Reshaping an antibody interface on an invasion associated locus B family protein

The antibody Fv studied here covers a patch of strands, neighboring loops and one side of a helix on its target, an invasion associated locus B family protein from Hyphomicrobiales. All structures and effects on binding are computed rather than measured, and may be mistaken.

Target sequence: MILAISKTSVNQDVAINLVLPHGLRIPNGVSYQVDTGAVETAAIVSSGPNGAITSIPVSPDFLAGLKSGTTLSVKVQTTSGTELSIPVSLAGFTAAIDRMSAIR

Starting antibody: VH: EVQLVESGGGLVQPGGSLRLSCAASGFTFPLYEIHWVRQAPGKGLEWVASIEPLEGSTSYADSVKGRFTISADTSKNTAYLQMNSLRAEDTAVYYCARKANFVTLDDLDPLGGFDYWGQGTLVTVSS VL: DIQMTQSPSSLSASVGDRVTITCRASQSISSYLAWYQQKPGKAPKLLIYSASRLQSGVPSRFSGSRSGTDFTLTISSLQPEDFATYYCQQDLSLPWTFGQGTKVEIK

Backbone model:
Amino acid sequence: MILAISKTSVNQDVAINLVLPHGLRIPNGVSYQVDTGAVETAAIVSSGPNGAITSIPVSPDFLAGLKSGTTLSVKVQTTSGTELSIPVSLAGFTAAIDRMSAIR
Amino acid sequence: EVQLVESGGGLVQPGGSLRLSCAASGFTFPLYEIHWVRQAPGKGLEWVASIEPLEGSTSYADSVKGRFTISADTSKNTAYLQMNSLRAEDTAVYYCARKANFVTLDDLDPLGGFDYWGQGTLVTVSS
Amino acid sequence: DIQMTQSPSSLSASVGDRVTITCRASQSISSYLAWYQQKPGKAPKLLIYSASRLQSGVPSRFSGSRSGTDFTLTISSLQPEDFATYYCQQDLSLPWTFGQGTKVEIK
Repeated sequence: MILAISKTSVNQDVAINLVLPHGLRIPNGVSYQVDTGAVETAAIVSSGPNGAITSIPVSPDFLAGLKSGTTLSVKVQTTSGTELSIPVSLAGFTAAIDRMSAIR
Repeated sequence: EVQLVESGGGLVQPGGSLRLSCAASGFTFPLYEIHWVRQAPGKGLEWVASIEPLEGSTSYADSVKGRFTISADTSKNTAYLQMNSLRAEDTAVYYCARKANFVTLDDLDPLGGFDYWGQGTLVTVSS
Repeated sequence: DIQMTQSPSSLSASVGDRVTITCRASQSISSYLAWYQQKPGKAPKLLIYSASRLQSGVPSRFSGSRSGTDFTLTISSLQPEDFATYYCQQDLSLPWTFGQGTKVEIK
């Protein structure tokens, strides 16, 4: 799984894009949670040869949680009915946001 | 390995149409901007159009607005340039190129410039 | 639109020479500038991004620098494979614009 931090050239909005493996139940979307915080959901917005992609807008509250947090937990359902839980280290997240802010 | 392969160029009369394709492989296509950049024979580089495939946002140079349409099909990792109402001054080699507008936690350095280009496809607009 | 003025338009040099190419932006572009190398019949190749950062796989004899709106590409010791046309490009805002190019020829 890839966590990408993107900024659009049109309006400079920031989003987190999660690139997920193939073989997911697309209608179930994605659950995500920073450490032990609130569980949120997002839809899968693209599915194809690269896997499934979920785009999560970065609100001020979410940004604060990501900067102070340790782990982003991502849960998805496979087509076989298995729950896949993917931990993502947030080490380097603040550096990545700062790097993103230095472009455009 | 990162690859971009253009196709669909050829000879066309003024006022005609062509559709170019840019087939991408070796990278996560929906995360990258895809750009068309053209080069008239013996001339410099001119940016033409771009798309952000995941969001679908498009941009065009003034010289092609209203005549060209860029699109992408993320299920095929392919971008397209529909060129209508072609003029002699549209004669060029057309390149597709990618540009990152993102970073990852493991790689803070993928940003900058058009880092991979296809080999180009020639469009000739002539009577 | 941001205009990129590149100089010289061409130059002749020998293997081993230090070569300097300049590019001026019509307004501030911070460090949002890229340099490309293009050989005849080939696509451009990214050399430098963010004014001074070397693209992966590019030899260390290439370097870039910025002073205000003036940008410089330097080849410290010209090699036979470096005879090409070089372009700058502003990477700040739409529309993306290129310099007119500098052809580096064998002397």

Residues are numbered sequentially along each chain. At the start, CDR-H3 pairs its backbone with target I5 and K7 and reaches across to the helix. CDR-H1 and CDR-H2 cover nearby strands and loops, while the light chain meets the target's C-terminal end. Each variant is built on, and compared with, the current lead, initially this starting antibody.

If heavy-chain E55D and L105G are applied together, binding is predicted to go down. E55 in CDR-H2 rests against target T8, and L105 in CDR-H3 against target L3 and F93. Aspartate shortens the first side chain, while glycine removes the second and loosens the backbone. Lost packing is a plausible cause, but the variant cannot be placed reliably on the target. The starting antibody stays.

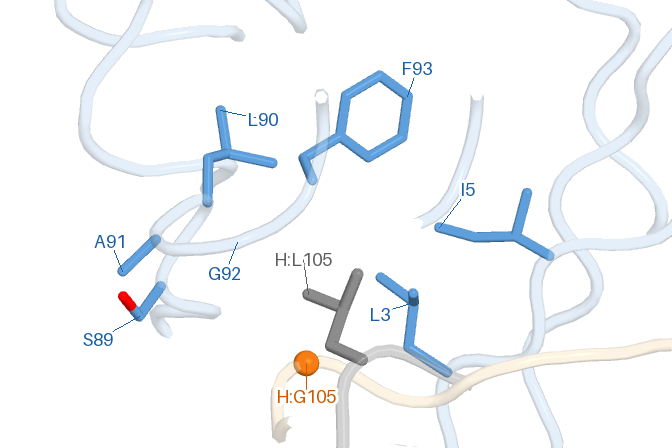
Heavy-chain L105G near target L3 and F93, with the old side chain gray, the new residue orange and target residues blue. The close-ups each come from a single predicted structure, whose polar contacts are dashed; the description keeps to bonds found in a majority of the models.

The predicted effect of heavy-chain N101V with light-chain W96F is an improvement in binding. In CDR-H3, valine keeps the backbone pairing with target K7, gives up asparagine's side-chain hydrogen bond and packs against target T8. Its beta-branched shape may suit this strand-like stretch. In CDR-L3, F96 just grazes target S9, where tryptophan has no steady contact. The credit cannot be divided, and both swaps enter the current lead.

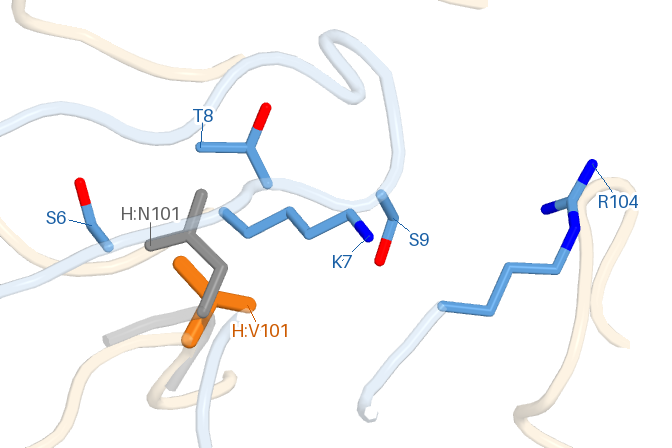
Heavy-chain N101V beside target K7, T8 and S9.

In the modelled complex, the heavy-chain V101M variant binds less favorably than the current lead. The backbone bond to target K7 survives, but the packing against target T8 disappears. Methionine is also hydrophobic, so the difference may lie in shape, with a long, flexible chain fitting less well than a compact branch. Valine stays.

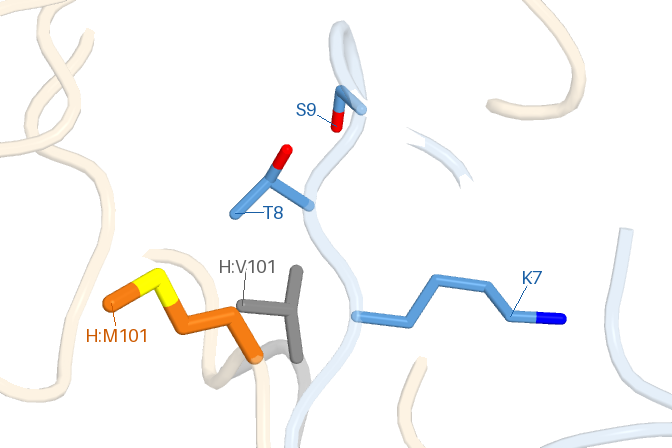
Heavy-chain V101M beside target K7, T8 and S9.

For heavy-chain F102I with P110I, predicted binding is far lower. In the current lead's CDR-H3, F102 lies over target A4 and S6, and P110 meets target R99 and I103. The pair removes both a flat aromatic surface and a ring that restrains the loop. Either loss could matter, and no dependable model of the complex is available to distinguish them. Neither swap is kept.

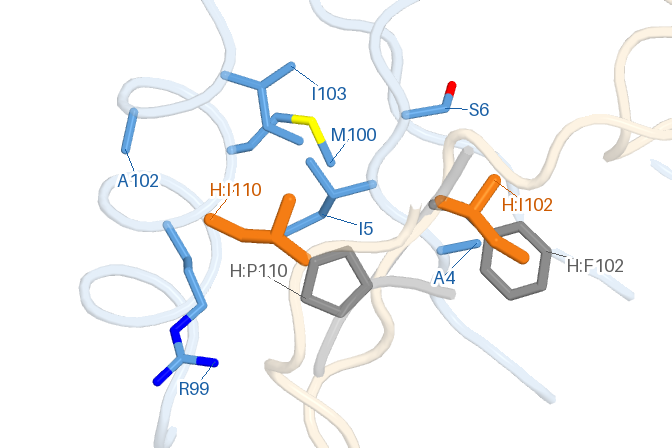
Heavy-chain F102I and P110I with target A4, S6, R99 and I103.

If heavy-chain L31Y is introduced, binding is expected to fall sharply. This CDR-H1 leucine sits against N17 on a target strand. Tyrosine's larger, rigid ring may not fit there, although the variant's placement is too uncertain to show a clash. Leucine remains.

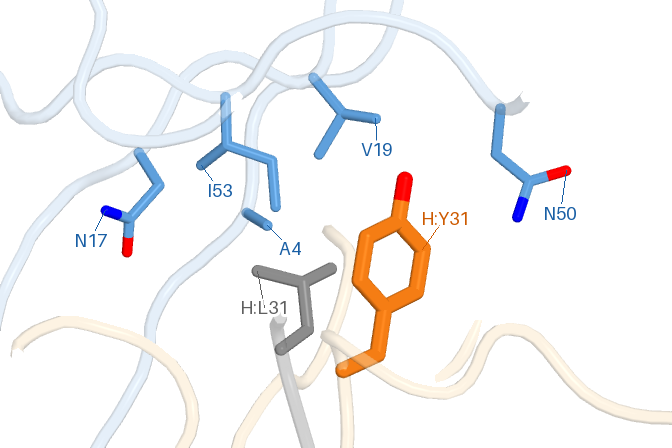
Heavy-chain L31Y near target A4, N17 and V19.

The computed effect of heavy-chain L31M with T104I is a large reduction in binding. Methionine keeps the contact with target N17 and adds V19 and I53. In CDR-H3, isoleucine packs against target I2 and A4, where threonine only brushes the surface. Elsewhere, hydrogen bonds from heavy-chain T74 and L108 to target S46 and R99 vanish. Extra local packing may come at the expense of the wider fit, and the pair is dropped.

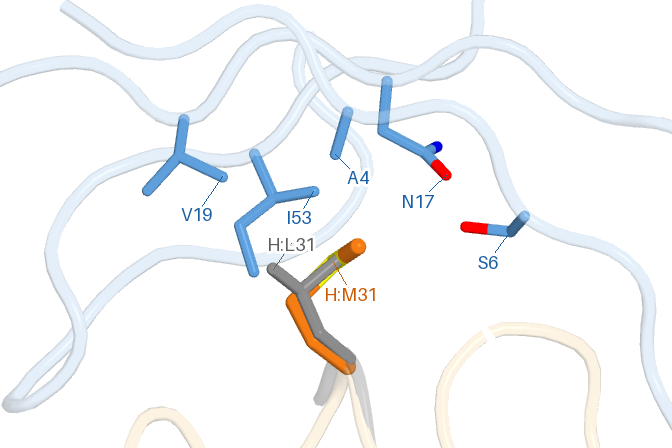
Heavy-chain L31M with target N17, V19 and I53.

Modelled on the target, the variant with heavy-chain E33R and light-chain Y32H binds less favorably than the current lead. E33 in CDR-H1 hydrogen bonds to both the backbone and side chain of target S9. Arginine, a donor in place of an acceptor, hardly reaches that serine. In CDR-L1, the smaller histidine only skims target A102 and I103, whereas tyrosine packs against I103. Both sites loosen, and neither swap is retained.

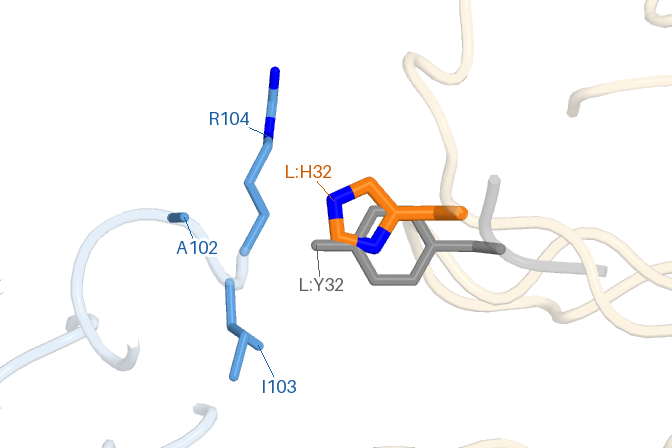
Light-chain Y32H beside target A102, I103 and R104.

For heavy-chain E33D alone, predicted binding is lower. Aspartate preserves the negative charge but loses the hydrogen bonds and packing with target S9. Being one methylene shorter, it probably cannot deliver its carboxylate to the loop. Glutamate stays.

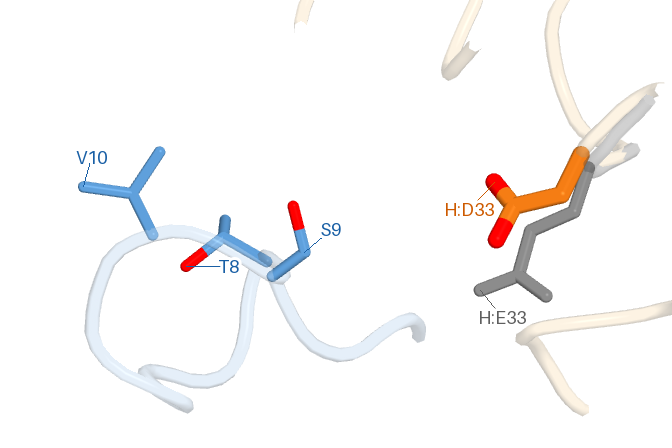
Heavy-chain E33D near target T8, S9 and V10.

If heavy-chain T28I is applied, binding is predicted to go up. Threonine in CDR-H1 touches target V19, and isoleucine holds that contact while extending to target N50. A larger, nonpolar branch plausibly covers the valine better. Other contacts shift too, with heavy-chain L31 moving from target N17 to A4, so the benefit may not be wholly local. T28I joins the current lead.

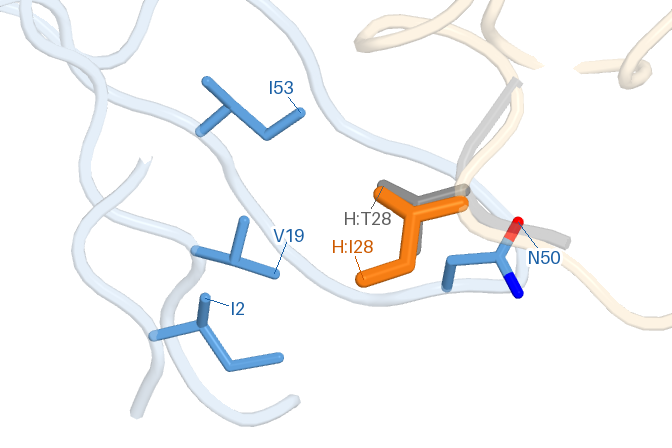
Heavy-chain T28I with target V19 and N50.

The predicted effect of light-chain Y32L on binding is about neutral. Leucine still packs against target I103 but cannot make tyrosine's hydrogen bond to the backbone of target R104. That bond may be worth little, or new packing elsewhere, such as heavy-chain P110 against target I103, may offset its loss. The current lead keeps tyrosine.

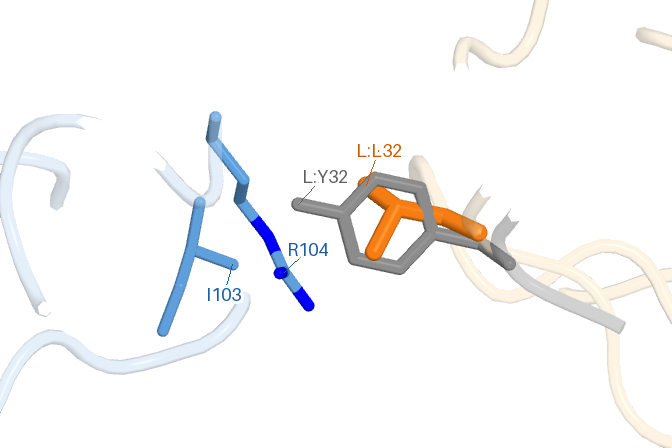
Light-chain Y32L beside target I103 and R104.

In the computed complex, the heavy-chain A100K variant binds more favorably than the current lead. Neither alanine nor the long, positively charged lysine makes a steady target contact from this CDR-H3 position, so direct contacts do not explain the gain. Heavy-chain V103 and P110 pick up packing against target A96 and I103, which may reflect a small adjustment of the loop. A100K is carried forward.

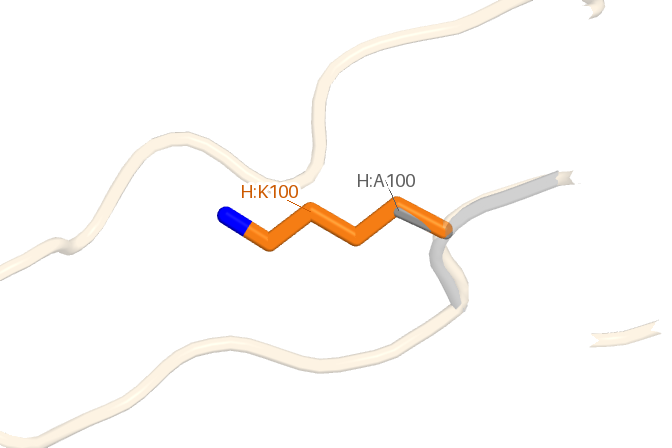
Heavy-chain A100K, with no target residue close enough to be drawn.

For heavy-chain F27I with F102I, predicted binding is much lower. F27 in CDR-H1 makes a backbone hydrogen bond to target N50, which dwindles to a glancing contact with isoleucine. In CDR-H3, I102 still meets target S6 but no longer covers A4. A broad ring may span those two small strand residues better than a branched chain, though the swap at 27 could also be responsible. Both phenylalanines stay.

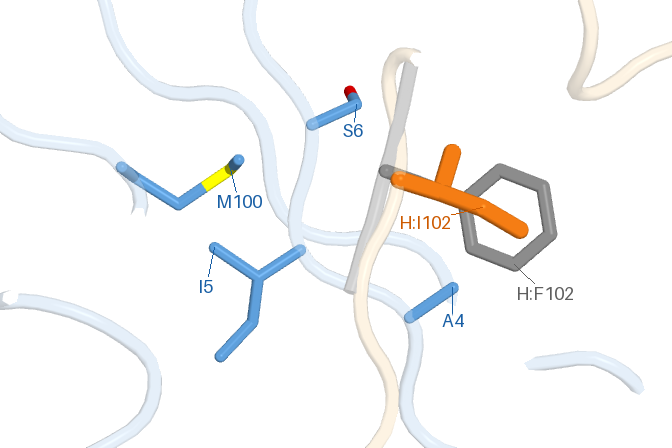
Heavy-chain F102I over target A4, I5 and S6.

If heavy-chain E52L and L105V are combined, binding is expected to go down. Leucine at 52 in CDR-H2 sheds a charge but packs against target T8 as glutamate does. Valine at 105 trades target L3 and F93 for G92, suggesting that it is too short for that hydrophobic patch. Hydrogen bonds to target S46 and N50 are also lost elsewhere. The current lead is unchanged.

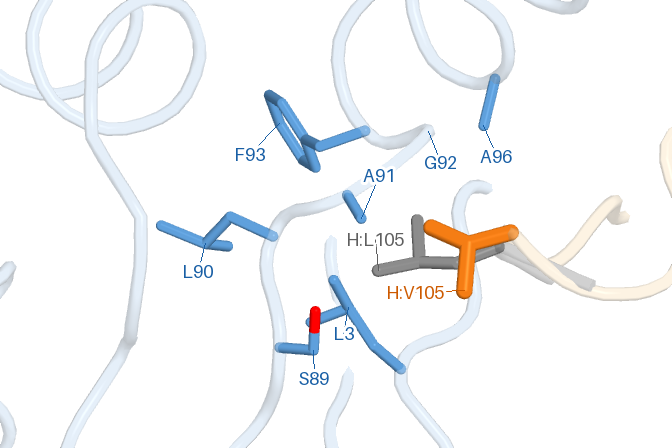
Heavy-chain L105V near target L3, G92 and F93.

The modelled effect of heavy-chain P30L is a reduction in binding. Both residues contact target I53 from CDR-H1, but with leucine, heavy-chain framework residues T74 and N77 lose their hold on target S46, P49 and N50. Proline's rigidity may help keep this whole edge of the antibody seated, and it is retained.

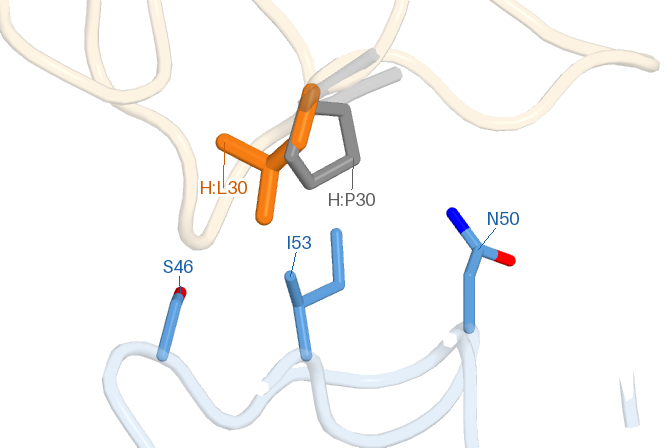
Heavy-chain P30L with target S46, N50 and I53.

In the predicted complex, the variant with heavy-chain V101N and L105V binds less favorably than the current lead. The restored asparagine keeps the backbone bond to target K7 and packs against K7 and T8, so it shows no obvious loss of contact. Valine at 105 reaches target G92 and F93 but again misses L3. That shared loss points toward the shorter side chain without proving it responsible. Neither swap is adopted.

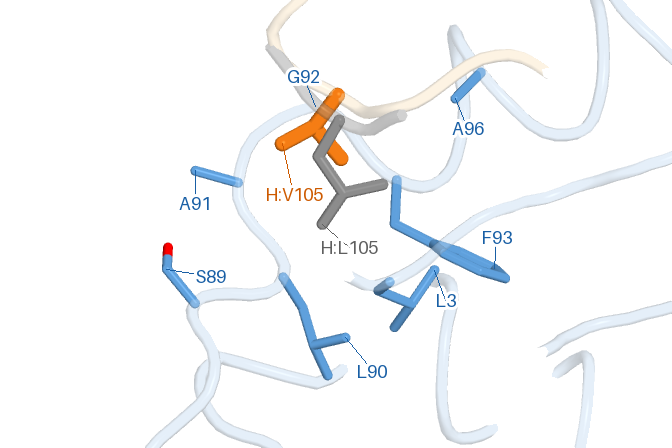
Heavy-chain L105V among target L3, G92, F93 and A96.

For heavy-chain E33G, computed binding is lower. Removing the side chain abolishes this position's hydrogen bonds and packing with target S9. Heavy-chain E52 also lets go of target T8, and light-chain L94 of target S9. Together with the aspartate result, this suggests that glutamate anchors the target loop, and it stays.

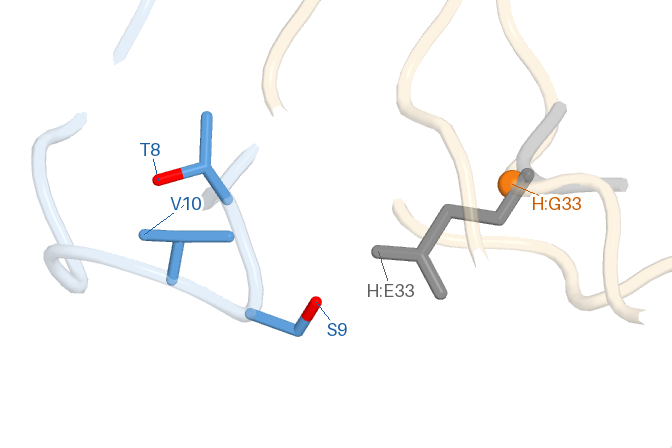
Heavy-chain E33G near target T8, S9 and V10.

If light-chain L92I is applied, binding is predicted to stay roughly flat. Leucine in CDR-L3 lies against target R104, while its isomer, branched closer to the backbone, makes only faint contact. Close packing on this terminal arginine seems to matter little, though a new contact between heavy-chain L105 and target L90 could compensate. Leucine is kept.

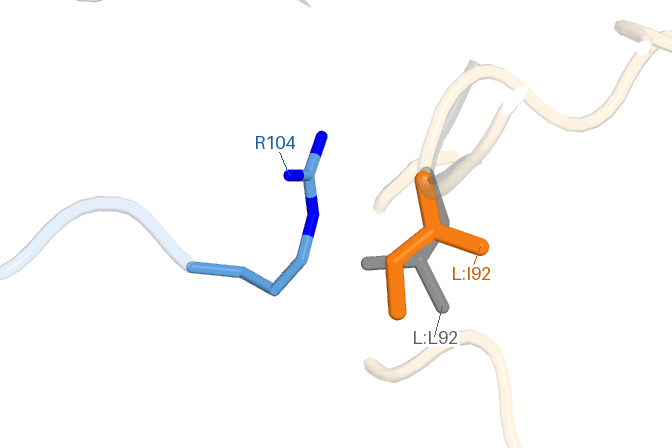
Light-chain L92I beside target R104.

The predicted effect of heavy-chain L108Y with light-chain L94D is a reduction in binding. Tyrosine in CDR-H3 preserves leucine's contacts with target A95 and A96 and adds packing and a backbone hydrogen bond with R99. In CDR-L3, aspartate loses leucine's contact with target S9, and heavy-chain E55 comes close to the similarly charged target D13. Costs at this loop may outweigh any gain on the helix, so far as a paired swap can show. Both are left out.

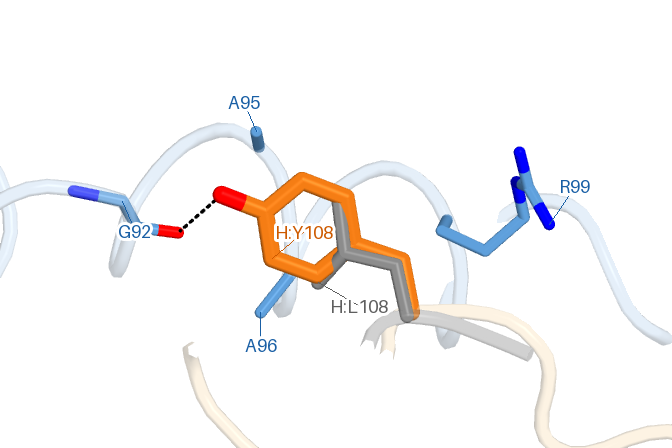
Heavy-chain L108Y with target A95, A96 and R99.

The best design overall carries heavy-chain T28I, A100K and N101V with light-chain W96F. It is predicted to bind far better than the starting antibody, and its interface is modelled with confidence.

Final antibody: VH: EVQLVESGGGLVQPGGSLRLSCAASGFIFPLYEIHWVRQAPGKGLEWVASIEPLEGSTSYADSVKGRFTISADTSKNTAYLQMNSLRAEDTAVYYCARKKVFVTLDDLDPLGGFDYWGQGTLVTVSS VL: DIQMTQSPSSLSASVGDRVTITCRASQSISSYLAWYQQKPGKAPKLLIYSASRLQSGVPSRFSGSRSGTDFTLTISSLQPEDFATYYCQQDLSLPFTFGQGTKVEIK

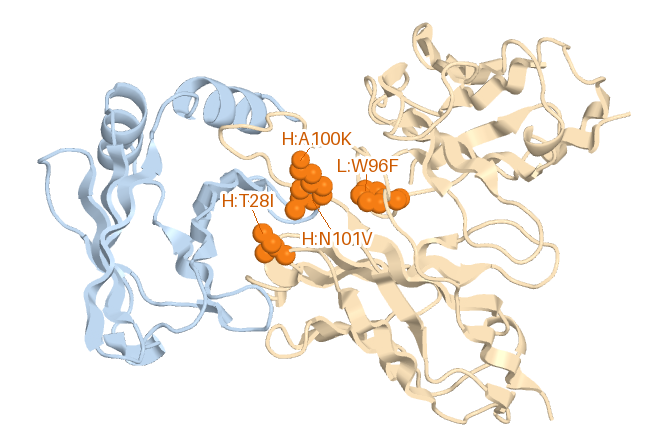
The whole final complex, with the target pale blue, the antibody pale orange and side chains that differ from the start as orange spheres.

The predictions favor a binder whose heavy chain carries most of the interface. In CDR-H3, V101 and V103 pair their backbones with target K7 and I5, and compact valine is preferred to methionine at 101. The favored loop also places aromatic F102 over target A4 and S6, L105 against target L3 and F93, and L108 on the helix, although the evidence for these three comes only from paired swaps. Lysine at heavy-chain 100 helps without a steady contact. In CDR-H1, the predictions favor a nonpolar isoleucine at 28 against target V19, proline at 30, leucine at 31 and a glutamate at 33 long enough to hydrogen bond with target S9.

The light chain appears more forgiving near the target's C-terminus, tolerating leucine at 32 or isoleucine at 92. On the heavy chain, the predictions argue against shortening 33, putting tyrosine at 31 or leucine at 30 and, less directly, shrinking 105 or removing the ring at 102. They also warn against added bulk that wins local packing while giving up the framework's hydrogen bonds to target S46 and N50.